A phenylalanine in a loop, closely followed by a leucine and two asparagines, marked this site on a glyoxalase from Bacteroidota. The binder was a 122-residue nanobody. Nothing was measured at the bench: all structures and effects on binding were computed.

Target sequence: MIKGLFETHIEVSNMEEAIAFYSNILNLELAHIDHPRRIAFLWLTPAKKAMLGLWEKPSPIQKRHFAFQCDLEFIRDSAVSWLEKNDLKPYNFLNNGSAEPMVFAWMPAIAIYFDDPDGNSLEFISMLEGQGLPELGVINYVDWLKITETIQKPT

Starting nanobody: QVQLQESGGGSVQPGGSLTLSCAASGYTSSIALMGWFRQAPGKENEGVAAIEVIFDAPTYADSVKGRFTISRDNAKDTVYLRMNSLKPEDTAIYYCASSDFLRGFPRDDLYWGQGTQVTVSS

Folding the sequences together gives this model.
């Protein structure tokens, strides 16, 4: 049966610039370039378990959204400063000028957003432990910890 | 193709209350989130409150938490922002927004109303 999502494609306006972004900035491994069709394929995990395709199309491209699975510690401690050091603009669920990562309580997961050069919406996401609490909506991580510590006494 | 129409803005004294309404029309079945943004003079646009359409789950910016309440009337495709304990710093143009994207307000996929002025004068 289905074991996961192996591959998806997004549109980019310039394949070479997109390779530089996704490979050099996001540190994804370039796997293959199909020059006649103008598609670059990148590995998403070190075990070659998933793949992103960058398909060159004339502007304006059809913008898409997708999320990269990351470690919780990276998103919690490093992702915002890492994005800013790379001249990227992190934003959260409210897009309110704060870049603080936020928790989708229903999943539950912590996430932060940014855009690629063509305006495709990207995301760093990590699942959190515990039961989803959809009635809480989207909250900051500190409040998530306070609420879940109260409900679930940690050991 | 969603159209949003705000109403309920006005002038109030500090400590006063207002309720904003936002009626959605058009292709409303695609809406995943509705929310309110505001722009104060000389400041960037900021998200104030949002409500997820399926669970009616609200999210609030820290600056309004406990004072503002977002709610939705599913039968009318209408979202309300009840603003209590208003402060001069709440003075802004308030915009209704909708997103088809369940997990936020991406910059390119939003529908916006024309805005309604809220003034809190001391």
């Amino acid at each position: 049966m289905i074991k996961g999502l192996f591959e998806t494609h997004i549109e980019v306006s310039n394949m070479e610039e997109a390779i530089a972004f996704y490979s050099n900035i996001l540190n994804l491994e370039l796997a293959h370039i199909d020059h006649p069709r103008r598609i670059a394929f990148l590995w998403l995990t070190p075990a070659k378990k998933a793949m992103l395709g960058l398909w060159e199309k004339p502007s304006p491209i059809q913008k898409r959204h997708f999320a990269f699975q990351c470690d919780l510690e990276f998103i919690r401690d490093s992702a915002v400063s890492w994005l800013e050091k790379n001249d990227l603009k992190p934003y959260n669920f409210l897009n309110n000028g704060s870049a603080e990562p936020m928790v989708f309580a229903w999943m539950p997961a912590i996430a932060i957003y940014f855009d690629d050069p063509d305006g495709n919406s990207l995301e760093f996401i990590s699942m959190l432990e515990g039961q989803g609490l959809p009635e809480l909506g989207v909250i900051n991580y500190v409040d998530w910890l306070k609420i879940t510590e109260t409900i679930q006494k940690p050991t | 193709q969603v159209q949003l129409q705000e109403s309920g803005g006005g002038s109030v004294q500090p400590g006063g209350s207002l309720t904003l309404s936002c009626a959605a029309s058009g292709y409303t079945s695609s809406i995943a989130l509705m929310g309110w943004f505001r722009q104060a003079p000389g400041k960037e646009n900021e998200g104030v409150a949002a409500i997820e359409v399926i669970f009616d789950a609200p999210t609030y910016a820290d600056s309004v938490k406990g004072r503002f309440t977002i709610s939705r009337d599913n039968a009318k495709d209408t979202v309300y922002l009840r603003m209590n304990s208003l402060k001069p710093e709440d003075t802004a143009i308030y915009y209704c927004a909708s997103s088809d994207f369940l997990r936020g307000f991406p910059r390119d996929d939003l529908y916006w109303g024309q805005g309604t002025q809220v003034t809190v004068s001391s």

Numbering is sequential along each chain, not by an antibody scheme. At the start, that phenylalanine, target F93, lay against binder L33 in CDR1 and T59 in CDR2, while CDR3 formed salt bridges with target K63, D115 and E123. Each mutant was made from the template, meaning the best design so far.

## Mutant 1

A57→S with F101→S decreased predicted affinity. In the template, A57 in CDR2 grazed target P134 and G137, and F101 in CDR3 rested on target H65. The mutant had no reliable pose, so blaming the lost aromatic ring is only an inference.

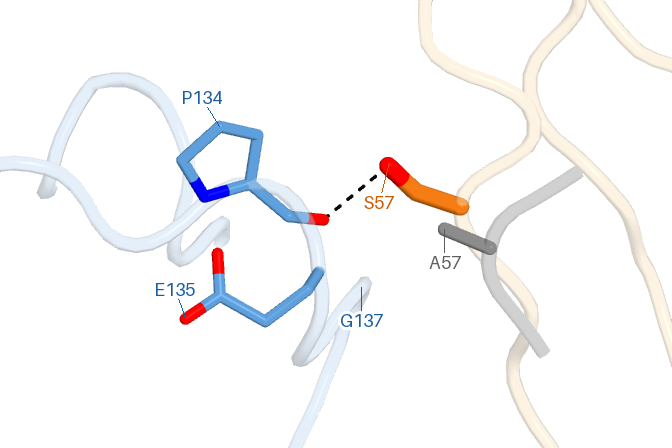
A57→S near target P134, E135 and G137, with the old side chain gray, the new one orange and target residues blue. In every panel, a dashed line is a polar contact in that particular model; the description keeps to bonds found in a majority of the models.

## Mutant 2

T59→L, G104→L and F105→S together underperformed in silico. Binder T59 had nestled against target F93, L94 and V138 and hydrogen-bonded to the V138 backbone, which a leucine side chain cannot do. Both CDR3 residues had only brushed target F93. The new contacts could not be modelled confidently.

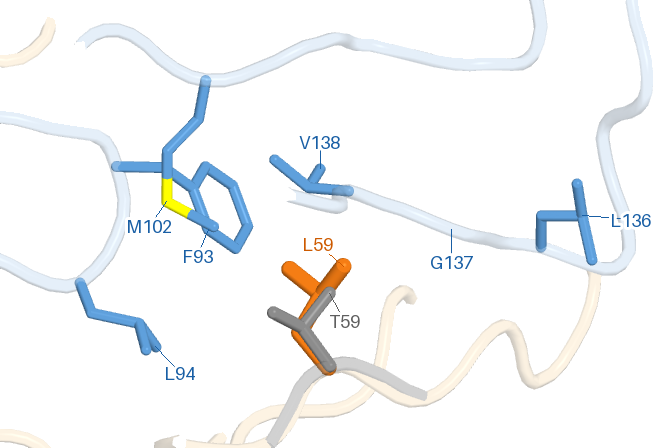
T59→L overlaid on the template's pose, near target F93, L94 and V138.

## Mutant 3

Predicted affinity fell with the CDR3 edits R103→M, G104→M and D108→E. Binder R103 had paired with target E123, lain against target F104 and bonded through its backbone to target Y113, while D108 had paired with target K63. No dependable pose emerged, but losing the arginine's charge was a plausible cost.

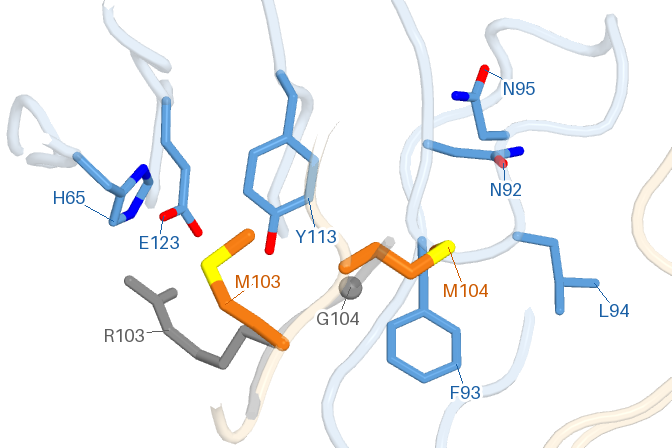
R103→M and G104→M overlaid on the template's pose, near target F93, Y113 and E123.

## Mutant 4

A57→S, L102→P and R107→L outperformed the start in silico and became the template. Binder S57 grazed target P134 and G137, as alanine had. In CDR3, position 102 left target W106 for a light touch on target F93, and position 107 traded its salt bridge with target D115 for packing against target N95.

Hydrogen bonds also appeared from the backbones of binder G47 and F105 to target N95, and from binder D62 to target N140. The nanobody may have settled more snugly against the target loop, though no single edit could be credited.

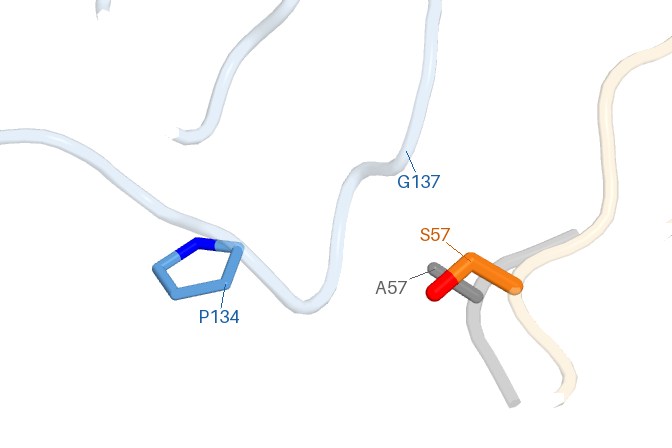
A57→S beside target P134 and G137.

## Mutant 5

S57→G, F101→S and R103→F lowered predicted affinity. Binder G57 remained peripheral, but S101 lost the contact with target H65. Binder F103 leaned on target H65 and Y113 and kept its backbone bond, while giving up target F104, M107 and the E123 salt bridge. The new aromatic packing apparently did not repay these losses.

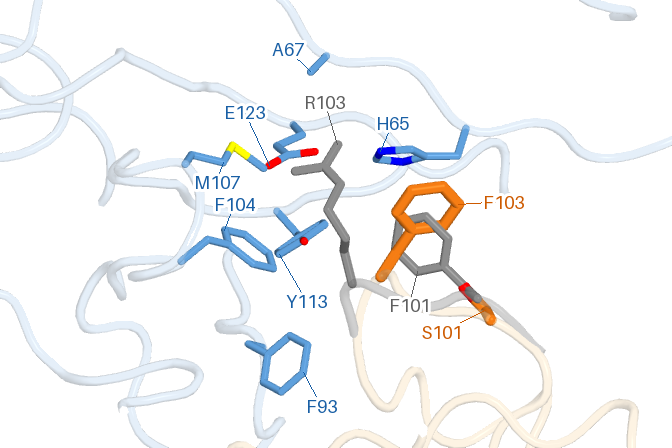
R103→F and F101→S among target H65, F104, Y113 and E123.

## Mutant 6

E52→M with L107→V left predicted affinity essentially unchanged, and the template was kept. In CDR2, M52 reached target W106, where glutamate had only skimmed target V138, and binder A50 and F55 gained packing. Position 107 shifted from target N95 to K63, and the hydrogen bonds from binder G47 and D62 vanished. Gains and losses may have cancelled.

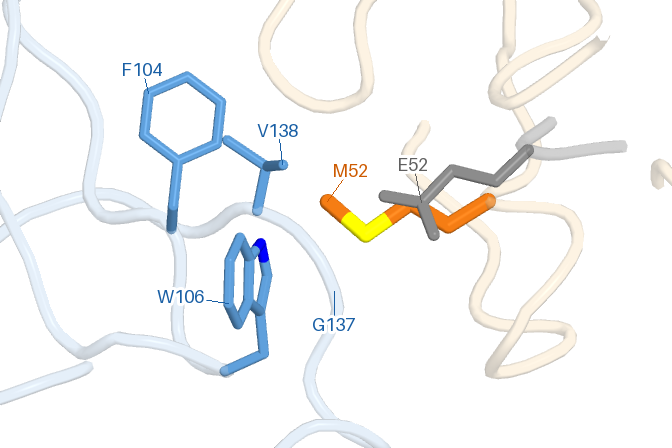
E52→M near target F104, W106 and V138.

## Mutant 7

L33→A with L107→I decreased predicted affinity sharply. These leucines had rested on target F93 and N95, respectively. Alanine has less reach and isoleucine branches nearer the backbone, so either might have loosened the fit, but no trustworthy pose showed how.

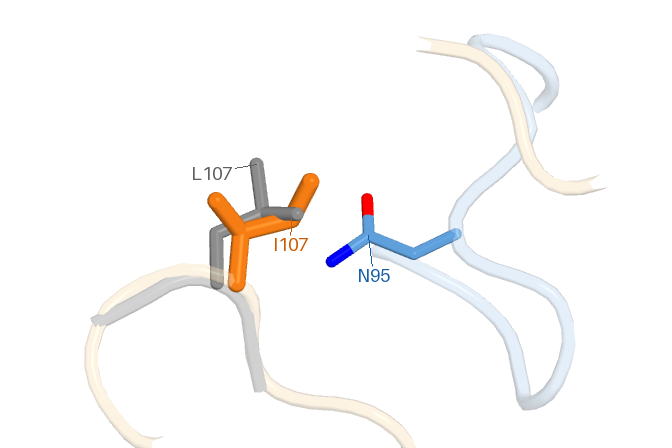
L107→I beside target N95.

## Mutant 8

The mutant carrying S57→Q, T59→Y and L107→H underperformed badly in silico and could not be placed with confidence. Tyrosine may have been too bulky for the threonine's niche among target F93, L94 and V138. The other edits enlarged a residue near target P134 and replaced the leucine lying on target N95.

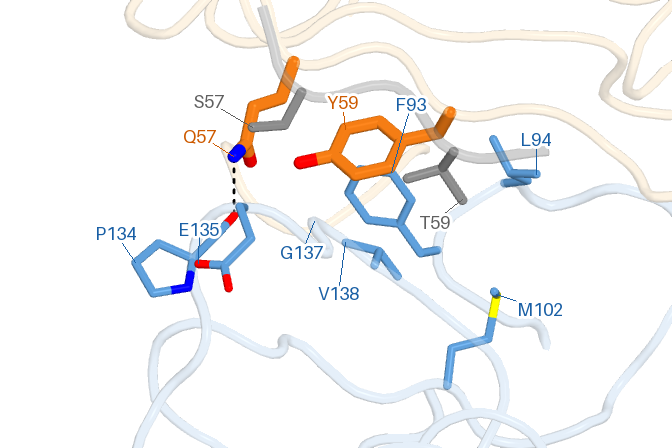
T59→Y and S57→Q near target F93, L94, P134 and V138.

## Mutant 9

L33→F, S57→I and F105→M brought a large drop in predicted affinity. Binder F105 had bonded to target N95 through its backbone, which methionine could in principle preserve. Added bulk beside target F93 or P134 might have interfered, but the pose was too uncertain to tell.

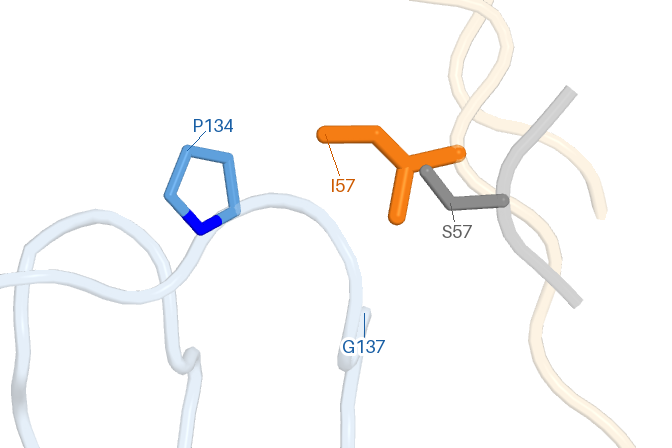
S57→I beside target P134 and G137.

## Mutant 10

Predicted affinity decreased steeply with T59→F, F105→Y and D108→Y. Phenylalanine at 59 lacked the hydroxyl for bonding to the target V138 backbone, and tyrosine at 108 removed a negative charge near target K63. Without a credible pose, both explanations remained tentative.

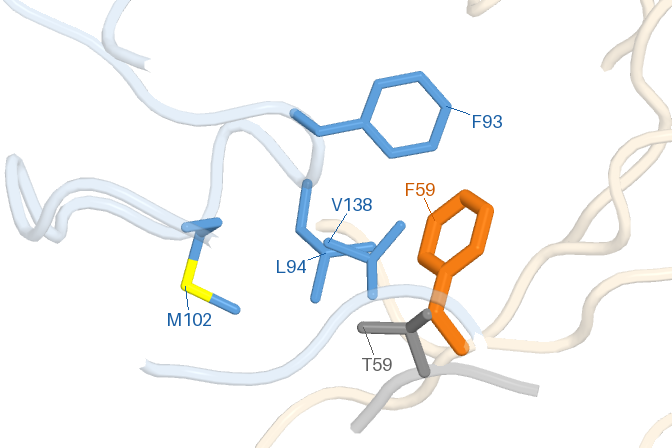
T59→F among target F93, L94, M102 and V138.

## Mutant 11

F101→H with P102→L greatly underperformed the template in silico. A more polar ring replaced the phenylalanine on target H65, and the proline brushing target F93 reverted to leucine. The complex could not be modelled reliably, leaving the cause unresolved.

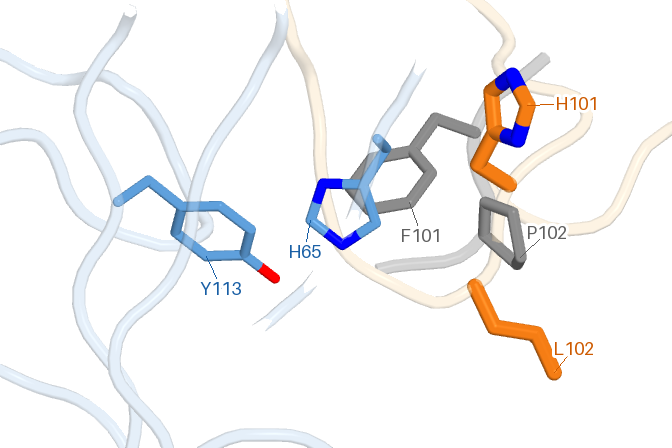
F101→H and P102→L near target H65 and Y113.

## Mutant 12

P58→S with P106→K greatly increased predicted affinity, and both edits entered the template. In CDR2, S58 kept a faint contact with target L136 and added another with V138. In CDR3, P106 had made no lasting contact, whereas K106 lay along target Y91 and S121, formed a salt bridge with D115 and hydrogen-bonded to the G119 backbone. Binder F105 also gained packing against target L94.

Lysine's long hydrocarbon stem and charged tip seemed well suited to this patch, despite the like charge of target K63 nearby. The contacts pointed toward the lysine, but the edits were not tested separately.

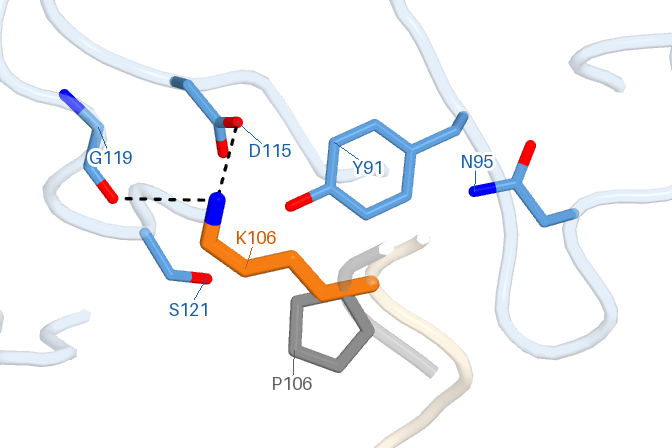
P106→K among target Y91, D115, G119 and S121.

## Mutant 13

G104→R, F105→P and D109→N cut predicted affinity severely. Binder R104 found no stable partner, and N109 lost the aspartate's salt bridge to target K63. Binder P105 packed against target Y91, F93 and Y113, but the backbone bonds to F93 and N95 disappeared, plausibly in part because proline has no amide hydrogen. Framework residues F37 and G47 also lost their contacts with target N95.

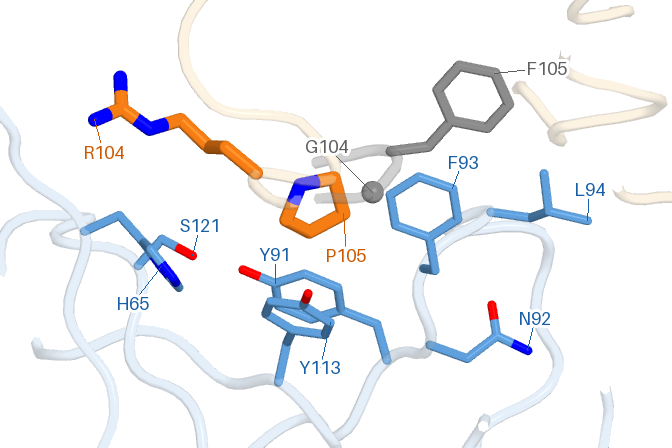
F105→P and G104→R near target Y91, F93, L94 and Y113.

## Mutant 14

With T59→W and K106→T, the nanobody underperformed by a wide margin in silico and had no convincing pose. Tryptophan probably crowded the niche beside target V138, while threonine at 106 lacked the length and charge that had engaged target D115.

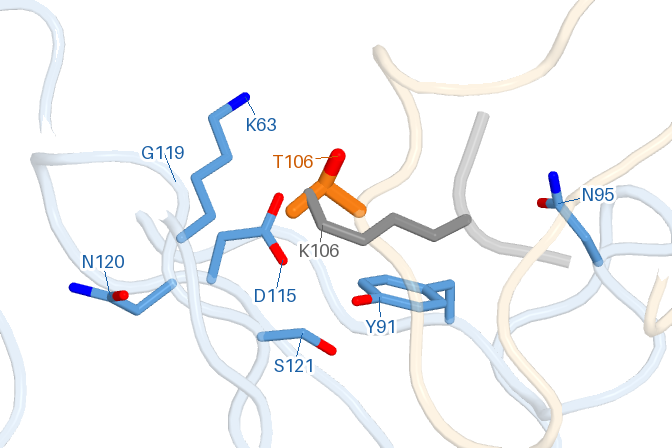
K106→T near target Y91, D115, G119 and S121.

## Mutant 15

R103→D with F105→Y produced a large decrease in predicted affinity. Aspartate put a negative charge where arginine had paired with target E123, suggesting repulsion. Tyrosine added a hydroxyl to the residue lying against target L94. Neither new side chain could be located confidently.

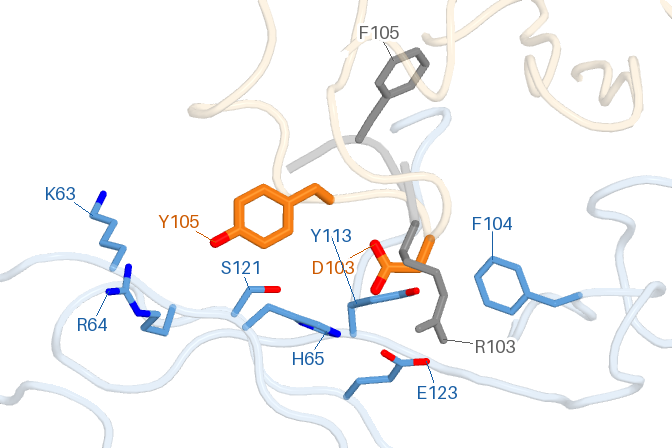
R103→D and F105→Y near target H65, F104, Y113 and E123.

## Mutant 16

L33→M with L107→I underperformed heavily in silico. The new residues still lay against target F93 and N95, respectively, although binder D108 lost its salt bridge to target K63. The contacts did little to explain so large a drop.

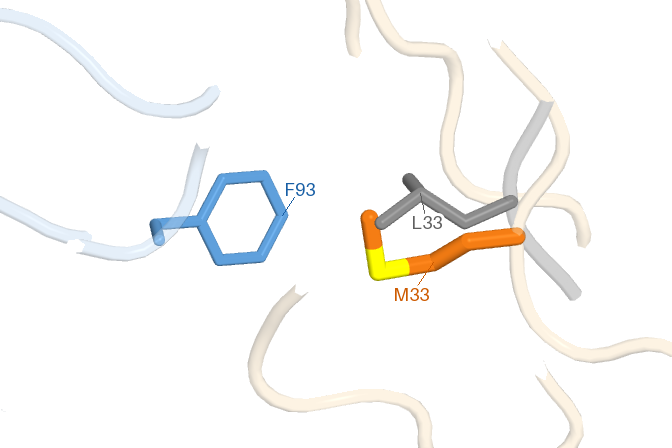
L33→M beside target F93.

## Mutant 17

Predicted affinity decreased with F101→S, R103→F and K106→R. Binder R106 preserved the links to target D115, G119 and S121 but left Y91. Binder S101 lost target H65, F103 retained only its backbone bond to target Y113, and D109 parted from target K63. The lost packing and salt bridges probably added up.

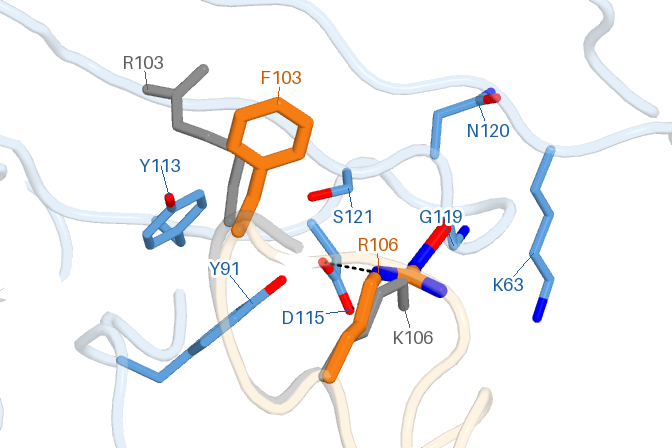
K106→R and R103→F near target Y91, Y113, D115 and G119.

## Mutant 18

F55→G with D100→E performed on a par with the template in silico and was not carried forward. Neither position, in CDR2 and CDR3 respectively, held a persistent target contact before or after, which probably explained the tolerance.

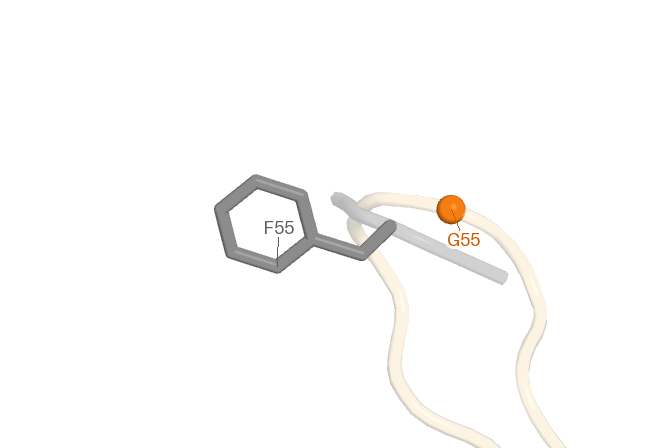
F55→G, with no target residue close enough to be drawn.

## The best design and what the predictions favored

Mutant 12 was best overall and far outperformed the start in silico. It carried A57→S, P58→S, L102→P, P106→K and R107→L.

Final sequence: QVQLQESGGGSVQPGGSLTLSCAASGYTSSIALMGWFRQAPGKENEGVAAIEVIFDSSTYADSVKGRFTISRDNAKDTVYLRMNSLKPEDTAIYYCASSDFPRGFKLDDLYWGQGTQVTVSS

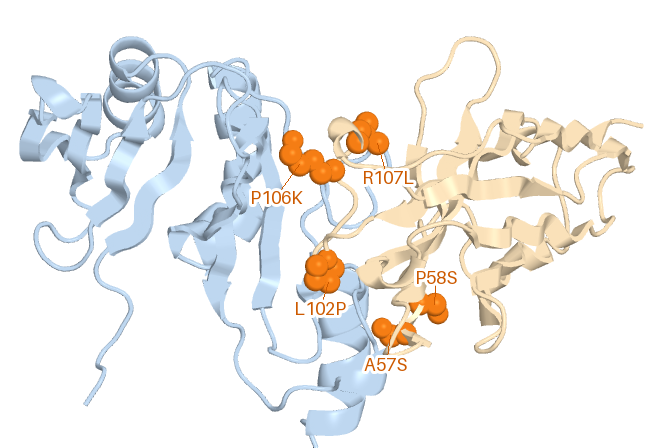
The final complex, with the target pale blue, the binder pale orange and side chains that differ from the start as orange spheres.

The predictions favored a close fit around target F93, L94 and N95. On the binder, this meant leucines at 33 and 107, a small hydrogen-bonding threonine at 59, and backbone bonds from G47 and F105. CDR3 did best with phenylalanine at 101 against target H65 and with complementary charges: arginine at 103 for target E123, lysine at 106 for target D115, and aspartates at 108 and 109 for target K63.

The predictions disfavored mutants with larger residues at binder position 59, proline at 105, isoleucine at 107, or a loss of positive charge at 103 or 106. Because every mutant combined edits, these preferences for individual positions remained inferences.